# Mutations in a nanobody designed against a SixA phosphatase

The target is a SixA phosphatase family protein from Thermoproteaceae.

Target sequence: MAEVLHSGKARARQTAEIFSRRLGAPVRKVDGLAPNDDPRIWASRAEALAADVMLVGHLPHLSRLASLLLVGDPQREVVKFRYSGVARLERGEAGWRLAWYVTPDIAP

Starting nanobody, numbered sequentially along the chain: QVQLQESGGGLVQPGGSLRLSCAASGSISRFGAMGWYRQPPGKQREWVATINSRYNIYYADSVKGRFAISRDNAKNTVYLQMNDLKPEDTAVYYCNAFDGYGESWGQGTQVTVSS

Computed backbone of the complex, before any changes:
């Protein structure tokens, strides 16, 4: 994990700092992760990533971003996030896929 | 970090055109996403357009069909061609670059659309 990136809002920053300590990855505030930001900002950035990053953001943005990457339509919900849920998306040769998703109910 | 410098702003009449340039101090080729934001008077900064190193392009709905973003990797420069400008396009326009780890912002260039 190269970076933990967050929206700058208090809950996202605090969560990002916890993950930063656990993962040994630096934390940075970035634009585009606020609850109502356009998901196309991070869709464009995600396509250009060279390393794994964790995005700590908010709903509905994270759901719209996942939908845009996975099925090309931010309005077509395919991952039902709950706050504290974590989804891993991977870019393969055929496009993005959901590798796994965990919530507090099923995580140890 | 990449240093960014915008140019091309100015005063233009409604319906007119301007082309903004954003020159980067380092390579912009396959490692990032670049884009344009704007801050209208008295409002928060808002996203306008993004182009990444894979040439995926996205526009905000308010500018789609009127603005065109492009990049010239040989010159490390990103452009925003703005056509059919309207008074609501008046803002300071900022160039933004994301290198996978962090962001760089330019200083901004003023665009004013007024009769």

All structures and effects described here are computed predictions, and none is confirmed by experiment.

1. The predicted binding call for Arg54Lys + Tyr59Glu is no change. Both positions lie in the binder's CDR2. Lys54 keeps arginine's hydrogen bond to the backbone of target Glu47, along with its closeness to the like charge of target Arg91. Position 59 bonds to target Arg40 through its own backbone, which glutamate supplies just as tyrosine does. The preserved contacts probably explain the tie, and the starting design remains the running best.

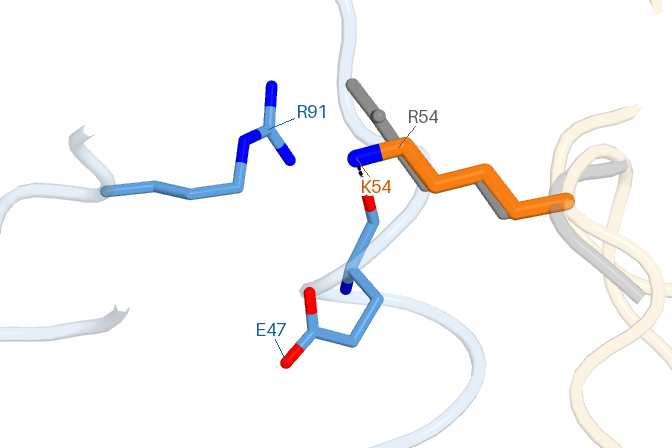
Arg54Lys beside target Glu47 and Arg91, with the old side chain in gray, the new one in orange and target residues in blue. These views use one predicted model apiece and draw its polar contacts as dashes; some don't hold up in repeat predictions, and the text doesn't count them.

2. As a result of Phe98Ala + Tyr101Phe, predicted affinity falls sharply. In the running best, Phe98 of CDR3 rests against target Leu5, Trp42 and Arg45, while Tyr101 lies against target Glu3 and bonds through its backbone to target Arg28. The variant cannot be placed reliably on the target. Removing the ring at 98 is the more drastic chemical change, but the pair does not establish which mutation is responsible. Neither is kept.

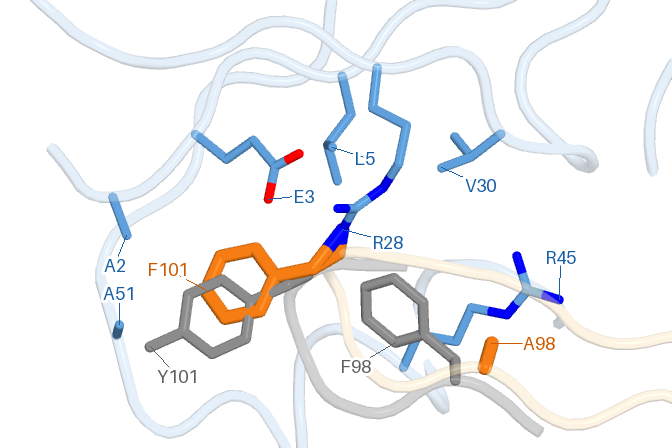
Phe98Ala and Tyr101Phe, with target residues including Glu3, Leu5, Arg28 and Arg45.

3. Against the target, the Ala33Leu + Asn56Arg variant is predicted to perform worse than the running best. In CDR1, Ala33 touches target Arg45, and leucine extends that contact to Ser44. In CDR2, Asn56 grazes target Ser44 and Glu47, whereas arginine finds no lasting partner. Hydrogen bonding also shifts: binder Tyr37 trades target Asp31 for Arg45, and binder Asn52 loses the backbone of target Ser44. The bulkier leucine may displace its neighbors, although the mutations are not tested separately. Both are dropped.

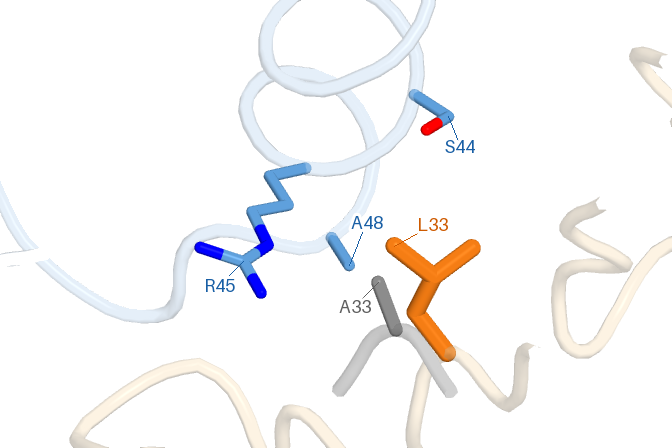
Ala33Leu beside target Ser44, Arg45 and Ala48.

4. For the Gly32Val variant, binding to the target is predicted to improve. Glycine at this CDR1 position only brushes target Ala48. Valine settles against target Arg45, Ala48 and Leu49, where a helix gives way to a loop. Binder Tyr37 and Arg54 also gain contact with target Ile41 and Ala48, respectively, while CDR3 gives up some contacts, including that of Phe98 with target Leu5. A compact hydrophobic group appears to cover surface that glycine leaves bare. This variant becomes the running best.

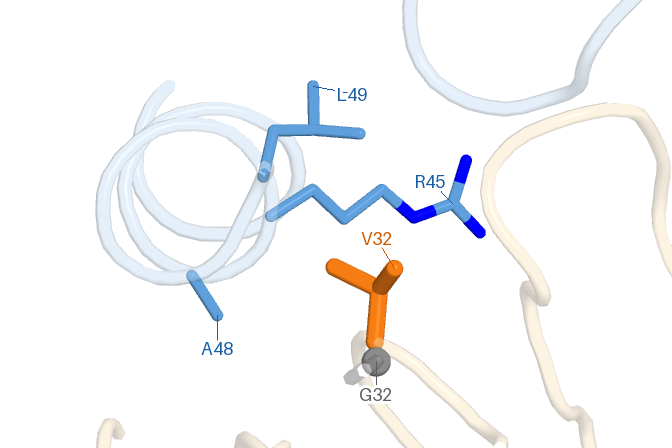
Gly32Val beside target Arg45, Ala48 and Leu49.

5. The computed binding call for Val32Leu is a loss. Leucine still meets target Ala48 and Leu49 but no longer lies against Arg45, and binder Asn96 loses its hydrogen bond to that same arginine. Additional packing by binder Asn52, Tyr101 and Glu103 does not compensate. Both side chains are hydrophobic, so shape is the likely distinction: valine is shorter and branches nearer the backbone. Val32 stays.

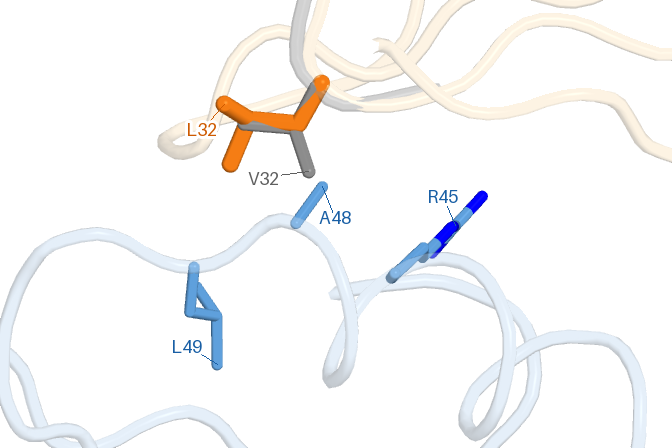
Val32Leu beside target Arg45, Ala48 and Leu49.

6. With Tyr101Trp, predicted affinity is neither gained nor lost. Tyrosine lies against target Glu3. Tryptophan keeps that contact, spreads onto target Arg28 and restores the backbone hydrogen bond to it. A larger aromatic surface apparently offers little advantage beside these charged strand residues, and the running best keeps tyrosine.

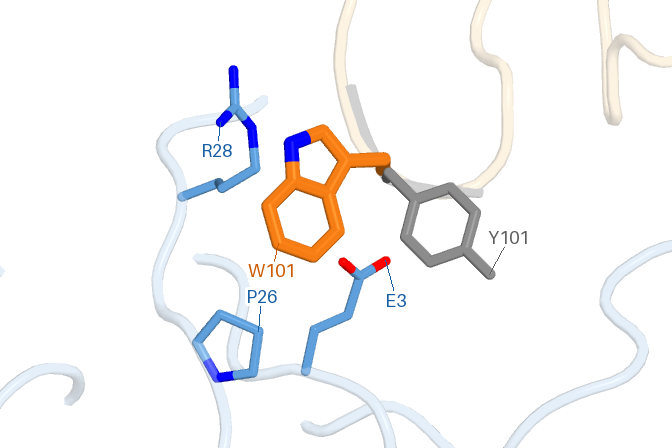
Tyr101Trp beside target Glu3, Pro26 and Arg28.

7. The Asn52Leu + Tyr58Arg variant is predicted to perform far worse than the running best. Both original CDR2 residues face the target helix: Asn52 bonds to the backbone of Ser44 and touches Ala48, and Tyr58 leans on Arg40 and Ser44. No dependable binding arrangement emerges for the variant. Leucine cannot make asparagine's side-chain hydrogen bonds, and arginine would bring positive charge near target Arg40. Either could contribute, and both are discarded.

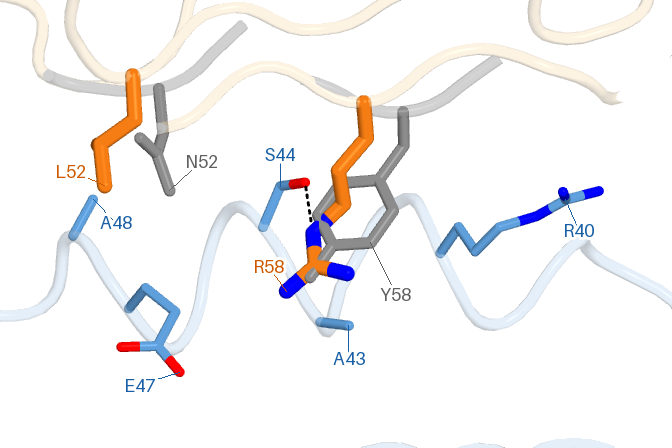
Asn52Leu and Tyr58Arg, with target Arg40, Ala43, Ser44, Glu47 and Ala48.

8. For the Asn52Ser variant, predicted binding deteriorates. Serine makes only glancing contact with target Ser44 and Ala48, and the hydrogen bond to the Ser44 backbone disappears. A new contact between binder Asn56 and target Glu47 does not offset this. Serine is polar but probably too short to do asparagine's work, so Asn52 is retained.

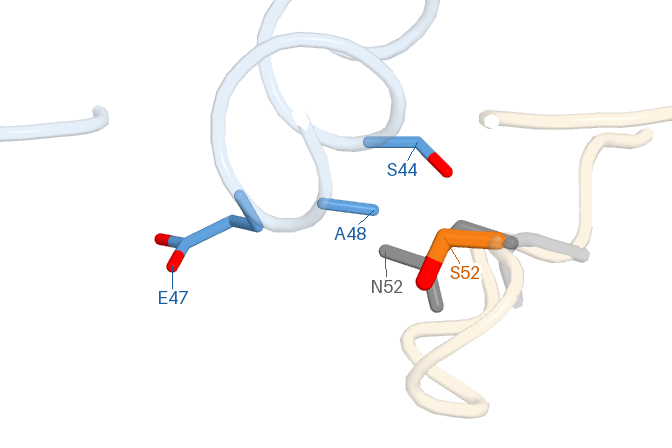
Asn52Ser beside target Ser44, Glu47 and Ala48.

9. The predicted binding call for Asn52Phe is a large loss. The variant has no trustworthy placement, so its contacts cannot be compared. Phenylalanine lacks the amide with which asparagine bonds to the backbone of target Ser44, and its ring may be too large for the space beside target Ala48. The running best is unchanged.

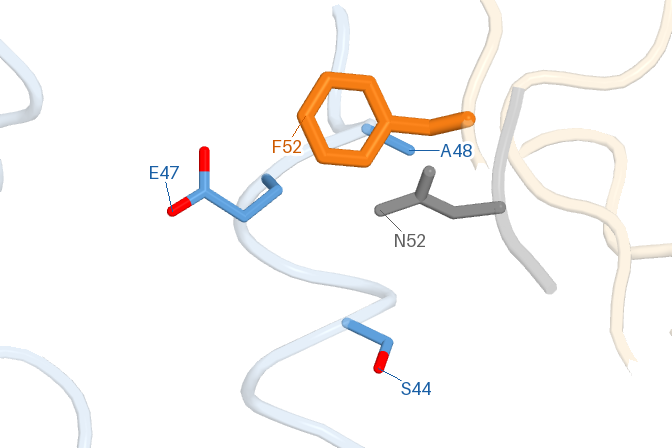
Asn52Phe beside target Ser44, Glu47 and Ala48.

10. As a result of Val32Asn, affinity is predicted to decline. Asparagine stays against target Arg45 and Ala48 and forms hydrogen bonds to their backbones, but gives up valine's contact with Leu49. Burying an amide costs it interactions with water, which the new bonds may not repay. Taken with glycine and leucine, this suggests that the site prefers a side chain both compact and nonpolar. Valine remains.

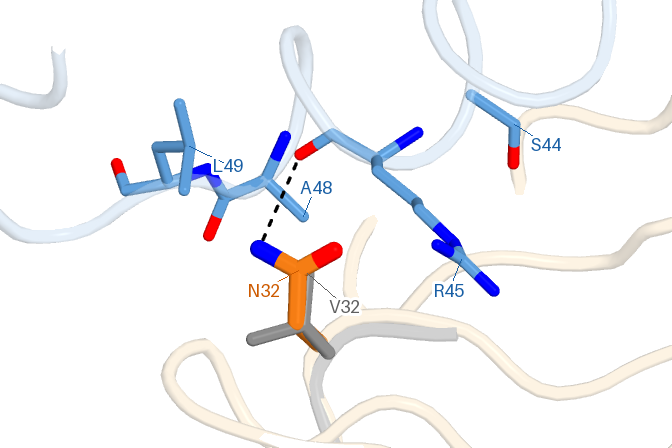
Val32Asn beside target Ser44, Arg45, Ala48 and Leu49.

11. Against the target, the Asn52Tyr variant is expected to perform far worse than the running best. As with phenylalanine, the model finds no convincing complex. Tyrosine can form hydrogen bonds, but its hydroxyl sits at the far end of a bulky ring, probably ill placed for the backbone of target Ser44. Position 52 seems to need asparagine's length as well as its polarity, and the mutation is set aside.

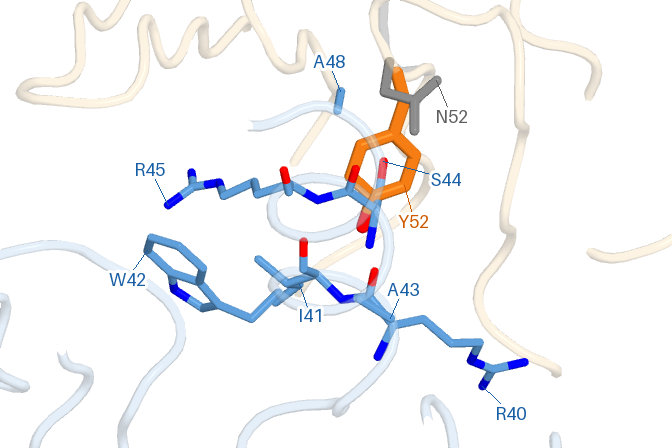
Asn52Tyr laid onto the earlier design's pose, with target residues including Arg40, Ser44, Arg45 and Ala48.

12. For the Ile51Asn variant, modelled binding weakens. Ile51 of CDR2 only skims target Ser44, and asparagine makes no persistent contact. Binder Tyr37 loses target Ile41, while Phe98 regains target Leu5 and Tyr101 its backbone bond to target Arg28. These exchanges do not clearly explain the result. Isoleucine here commonly points into a nanobody's core, so a polar replacement may unsettle the loop. Ile51 is kept.

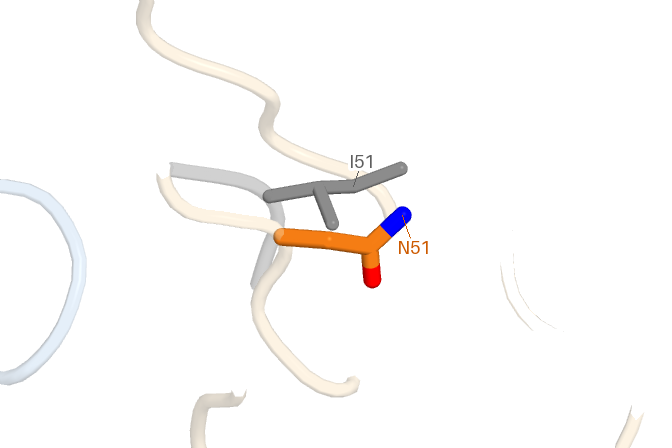
Ile51Asn, with no target residue close enough to be drawn.

13. The computed binding call for Ile51Phe + Phe98Arg is a large loss. The variant's position on the target is too uncertain to yield contacts. Arginine replaces the ring that rests on target Trp42 and Arg45 with a charge that Arg45 could repel, while phenylalanine at 51 could crowd the binder's interior. As in step 2, removal of Phe98 accompanies a steep predicted decline, but again it is not isolated. Neither mutation is carried forward.

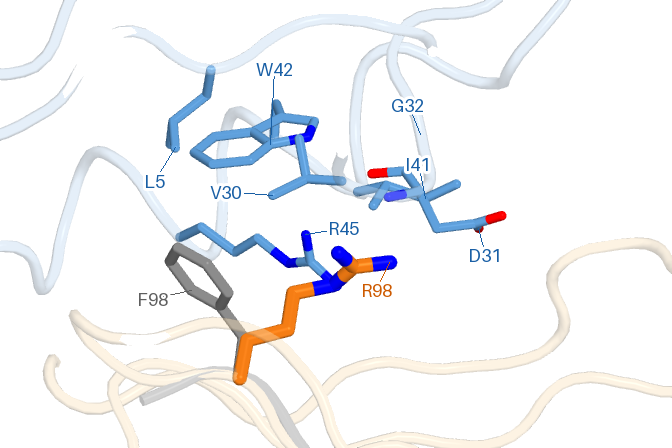
Phe98Arg laid onto the earlier design's pose, with target residues including Leu5, Asp31, Trp42 and Arg45.

14. As a result of Tyr101Arg, predicted affinity rises. Where tyrosine simply lies against target Glu3, arginine forms a salt bridge with it. Arginine also runs alongside target Arg28, despite their like charges. Elsewhere, binder Trp105 gains a hydrogen bond to target Asp31, and binder Asn96 loses its bond to target Arg45. Since tryptophan also reaches Arg28 without a predicted benefit, charge pairing with Glu3 is the likelier source of the gain. This variant is the new running best.

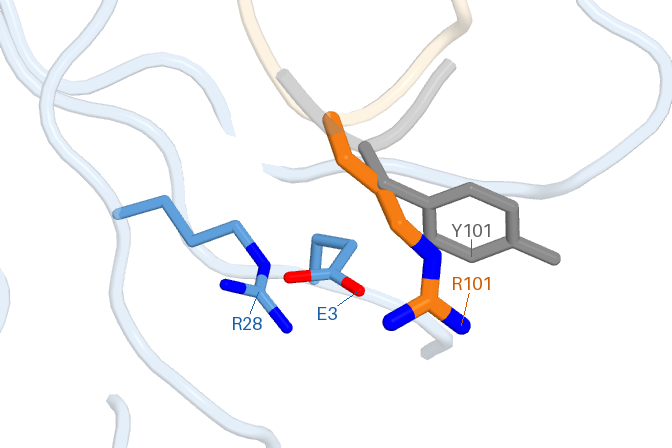
Tyr101Arg beside target Glu3 and Arg28.

15. The Asn56Lys variant is predicted to perform on par with the running best. Lysine, like asparagine, only grazes target Ser44 and Glu47, and forms no salt bridge with the glutamate. Binder Asn52 loses some packing against target Ser44, with no evident cost. Position 56 appears too peripheral for the charge to matter, and asparagine stays.

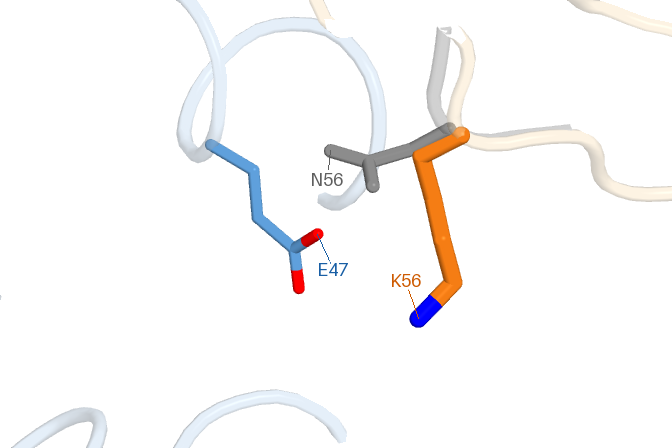
Asn56Lys beside target Glu47.

16. For the Thr50Ser + Gly102Glu variant, predicted binding improves. In CDR2, serine reduces threonine's contact with target Ser44 to a light touch. In CDR3, glutamate just reaches target Arg28, where glycine has no regular partner. The clearer changes occur elsewhere: binder Ala33 and Asn96 re-engage target Arg45, and binder Tyr37 replaces Trp105 as a hydrogen-bond partner of target Asp31. Binder Glu103 loses some packing on Arg45 but is relieved of its closeness to the like-charged Asp31. A smaller residue at 50 may let the surfaces settle, and an acid at 102 may complement Arg28, but neither can be credited alone. Both enter the running best.

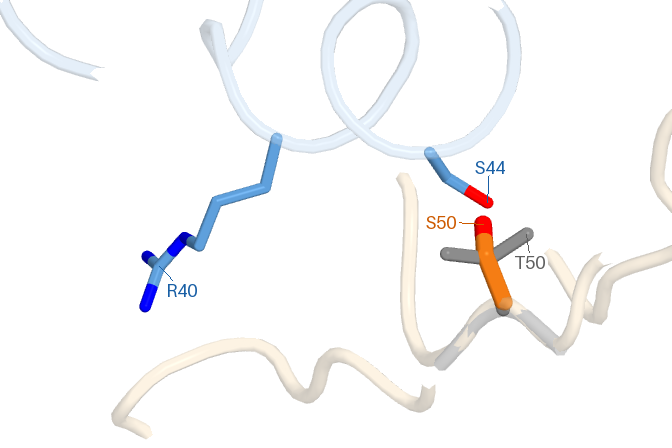
Thr50Ser beside target Arg40 and Ser44.

17. The predicted binding call for Asn56Tyr is no change. Tyrosine turns a marginal contact with target Glu47 into a fuller one. Together with the lysine result, this suggests that position 56 lies on an exposed rim where added contact is worth little. The mutation is not adopted.

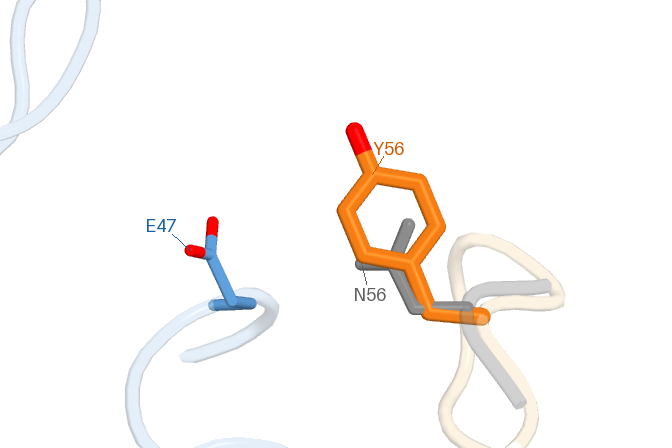
Asn56Tyr beside target Glu47.

18. As a result of Asp99Lys, predicted affinity falls. Neither side chain at this CDR3 position touches the target consistently, yet the surrounding contacts rearrange. Binder Gly100 and Arg101 gain backbone hydrogen bonds to target Arg28, while Arg101 loses its packing against target Glu3. Binder Tyr37 loses its bond to target Asp31, and binder Glu103 again approaches that like charge. The charge reversal may reshape the loop or suit the nearby target arginines poorly. Asp99 is retained.

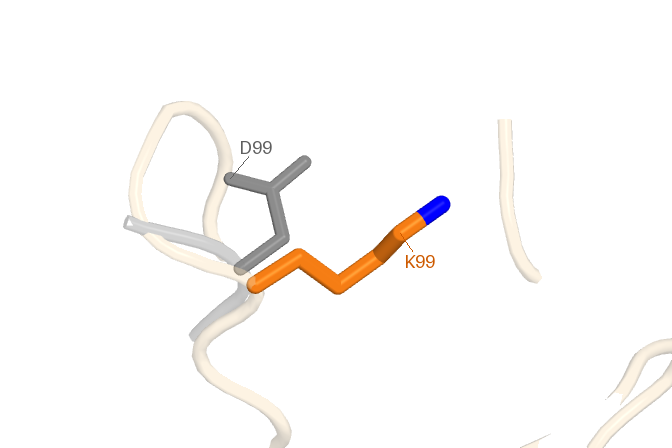
Asp99Lys, with no target residue close enough to be drawn.

The best design overall is that of step 16, carrying Gly32Val + Thr50Ser + Tyr101Arg + Gly102Glu. It is predicted to bind far better than the starting nanobody, with a confidently modelled interface.

Final sequence: QVQLQESGGGLVQPGGSLRLSCAASGSISRFVAMGWYRQPPGKQREWVASINSRYNIYYADSVKGRFAISRDNAKNTVYLQMNDLKPEDTAVYYCNAFDGREESWGQGTQVTVSS

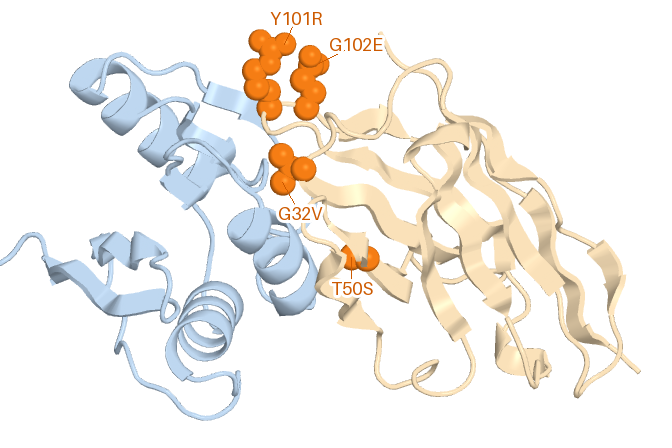
The final complex, with the target in pale blue, the binder in pale orange and the side chains that differ from the start as orange spheres.

The predictions favor a binder fitted closely to the target helix from Arg40 to Ala48. Binder position 32 is best served by compact, nonpolar valine against target Arg45, Ala48 and Leu49, and position 52 by asparagine bonded to the backbone of target Ser44. Binder Phe98 over target Trp42 and Arg45, Tyr58 along the helix and the small Ala33 seem worth preserving, although each is changed only as part of a pair.

Beside target Glu3 and Arg28, arginine is favored over tyrosine or tryptophan at binder position 101, though the final model shows it resting against both without the earlier salt bridge. Ser50 and Glu102 are favored as a pair. The remaining support is modelled but untested by mutation: binder Asp61 and Glu103 form salt bridges with target Arg40 and Arg45, Asn96 bonds to Arg45, Tyr37 and Trp105 meet target Asp31, and Trp47 covers target Asp38, Arg40 and Ile41.

Binder position 56 tolerates lysine or tyrosine, and 54 and 59 tolerate lysine and glutamate together, all without predicted gain. The predictions argue against aromatic rings or the shorter serine at 52, and against leucine or asparagine at 32. They also disfavor asparagine at 51 and lysine at 99, positions that matter even though they scarcely meet the target.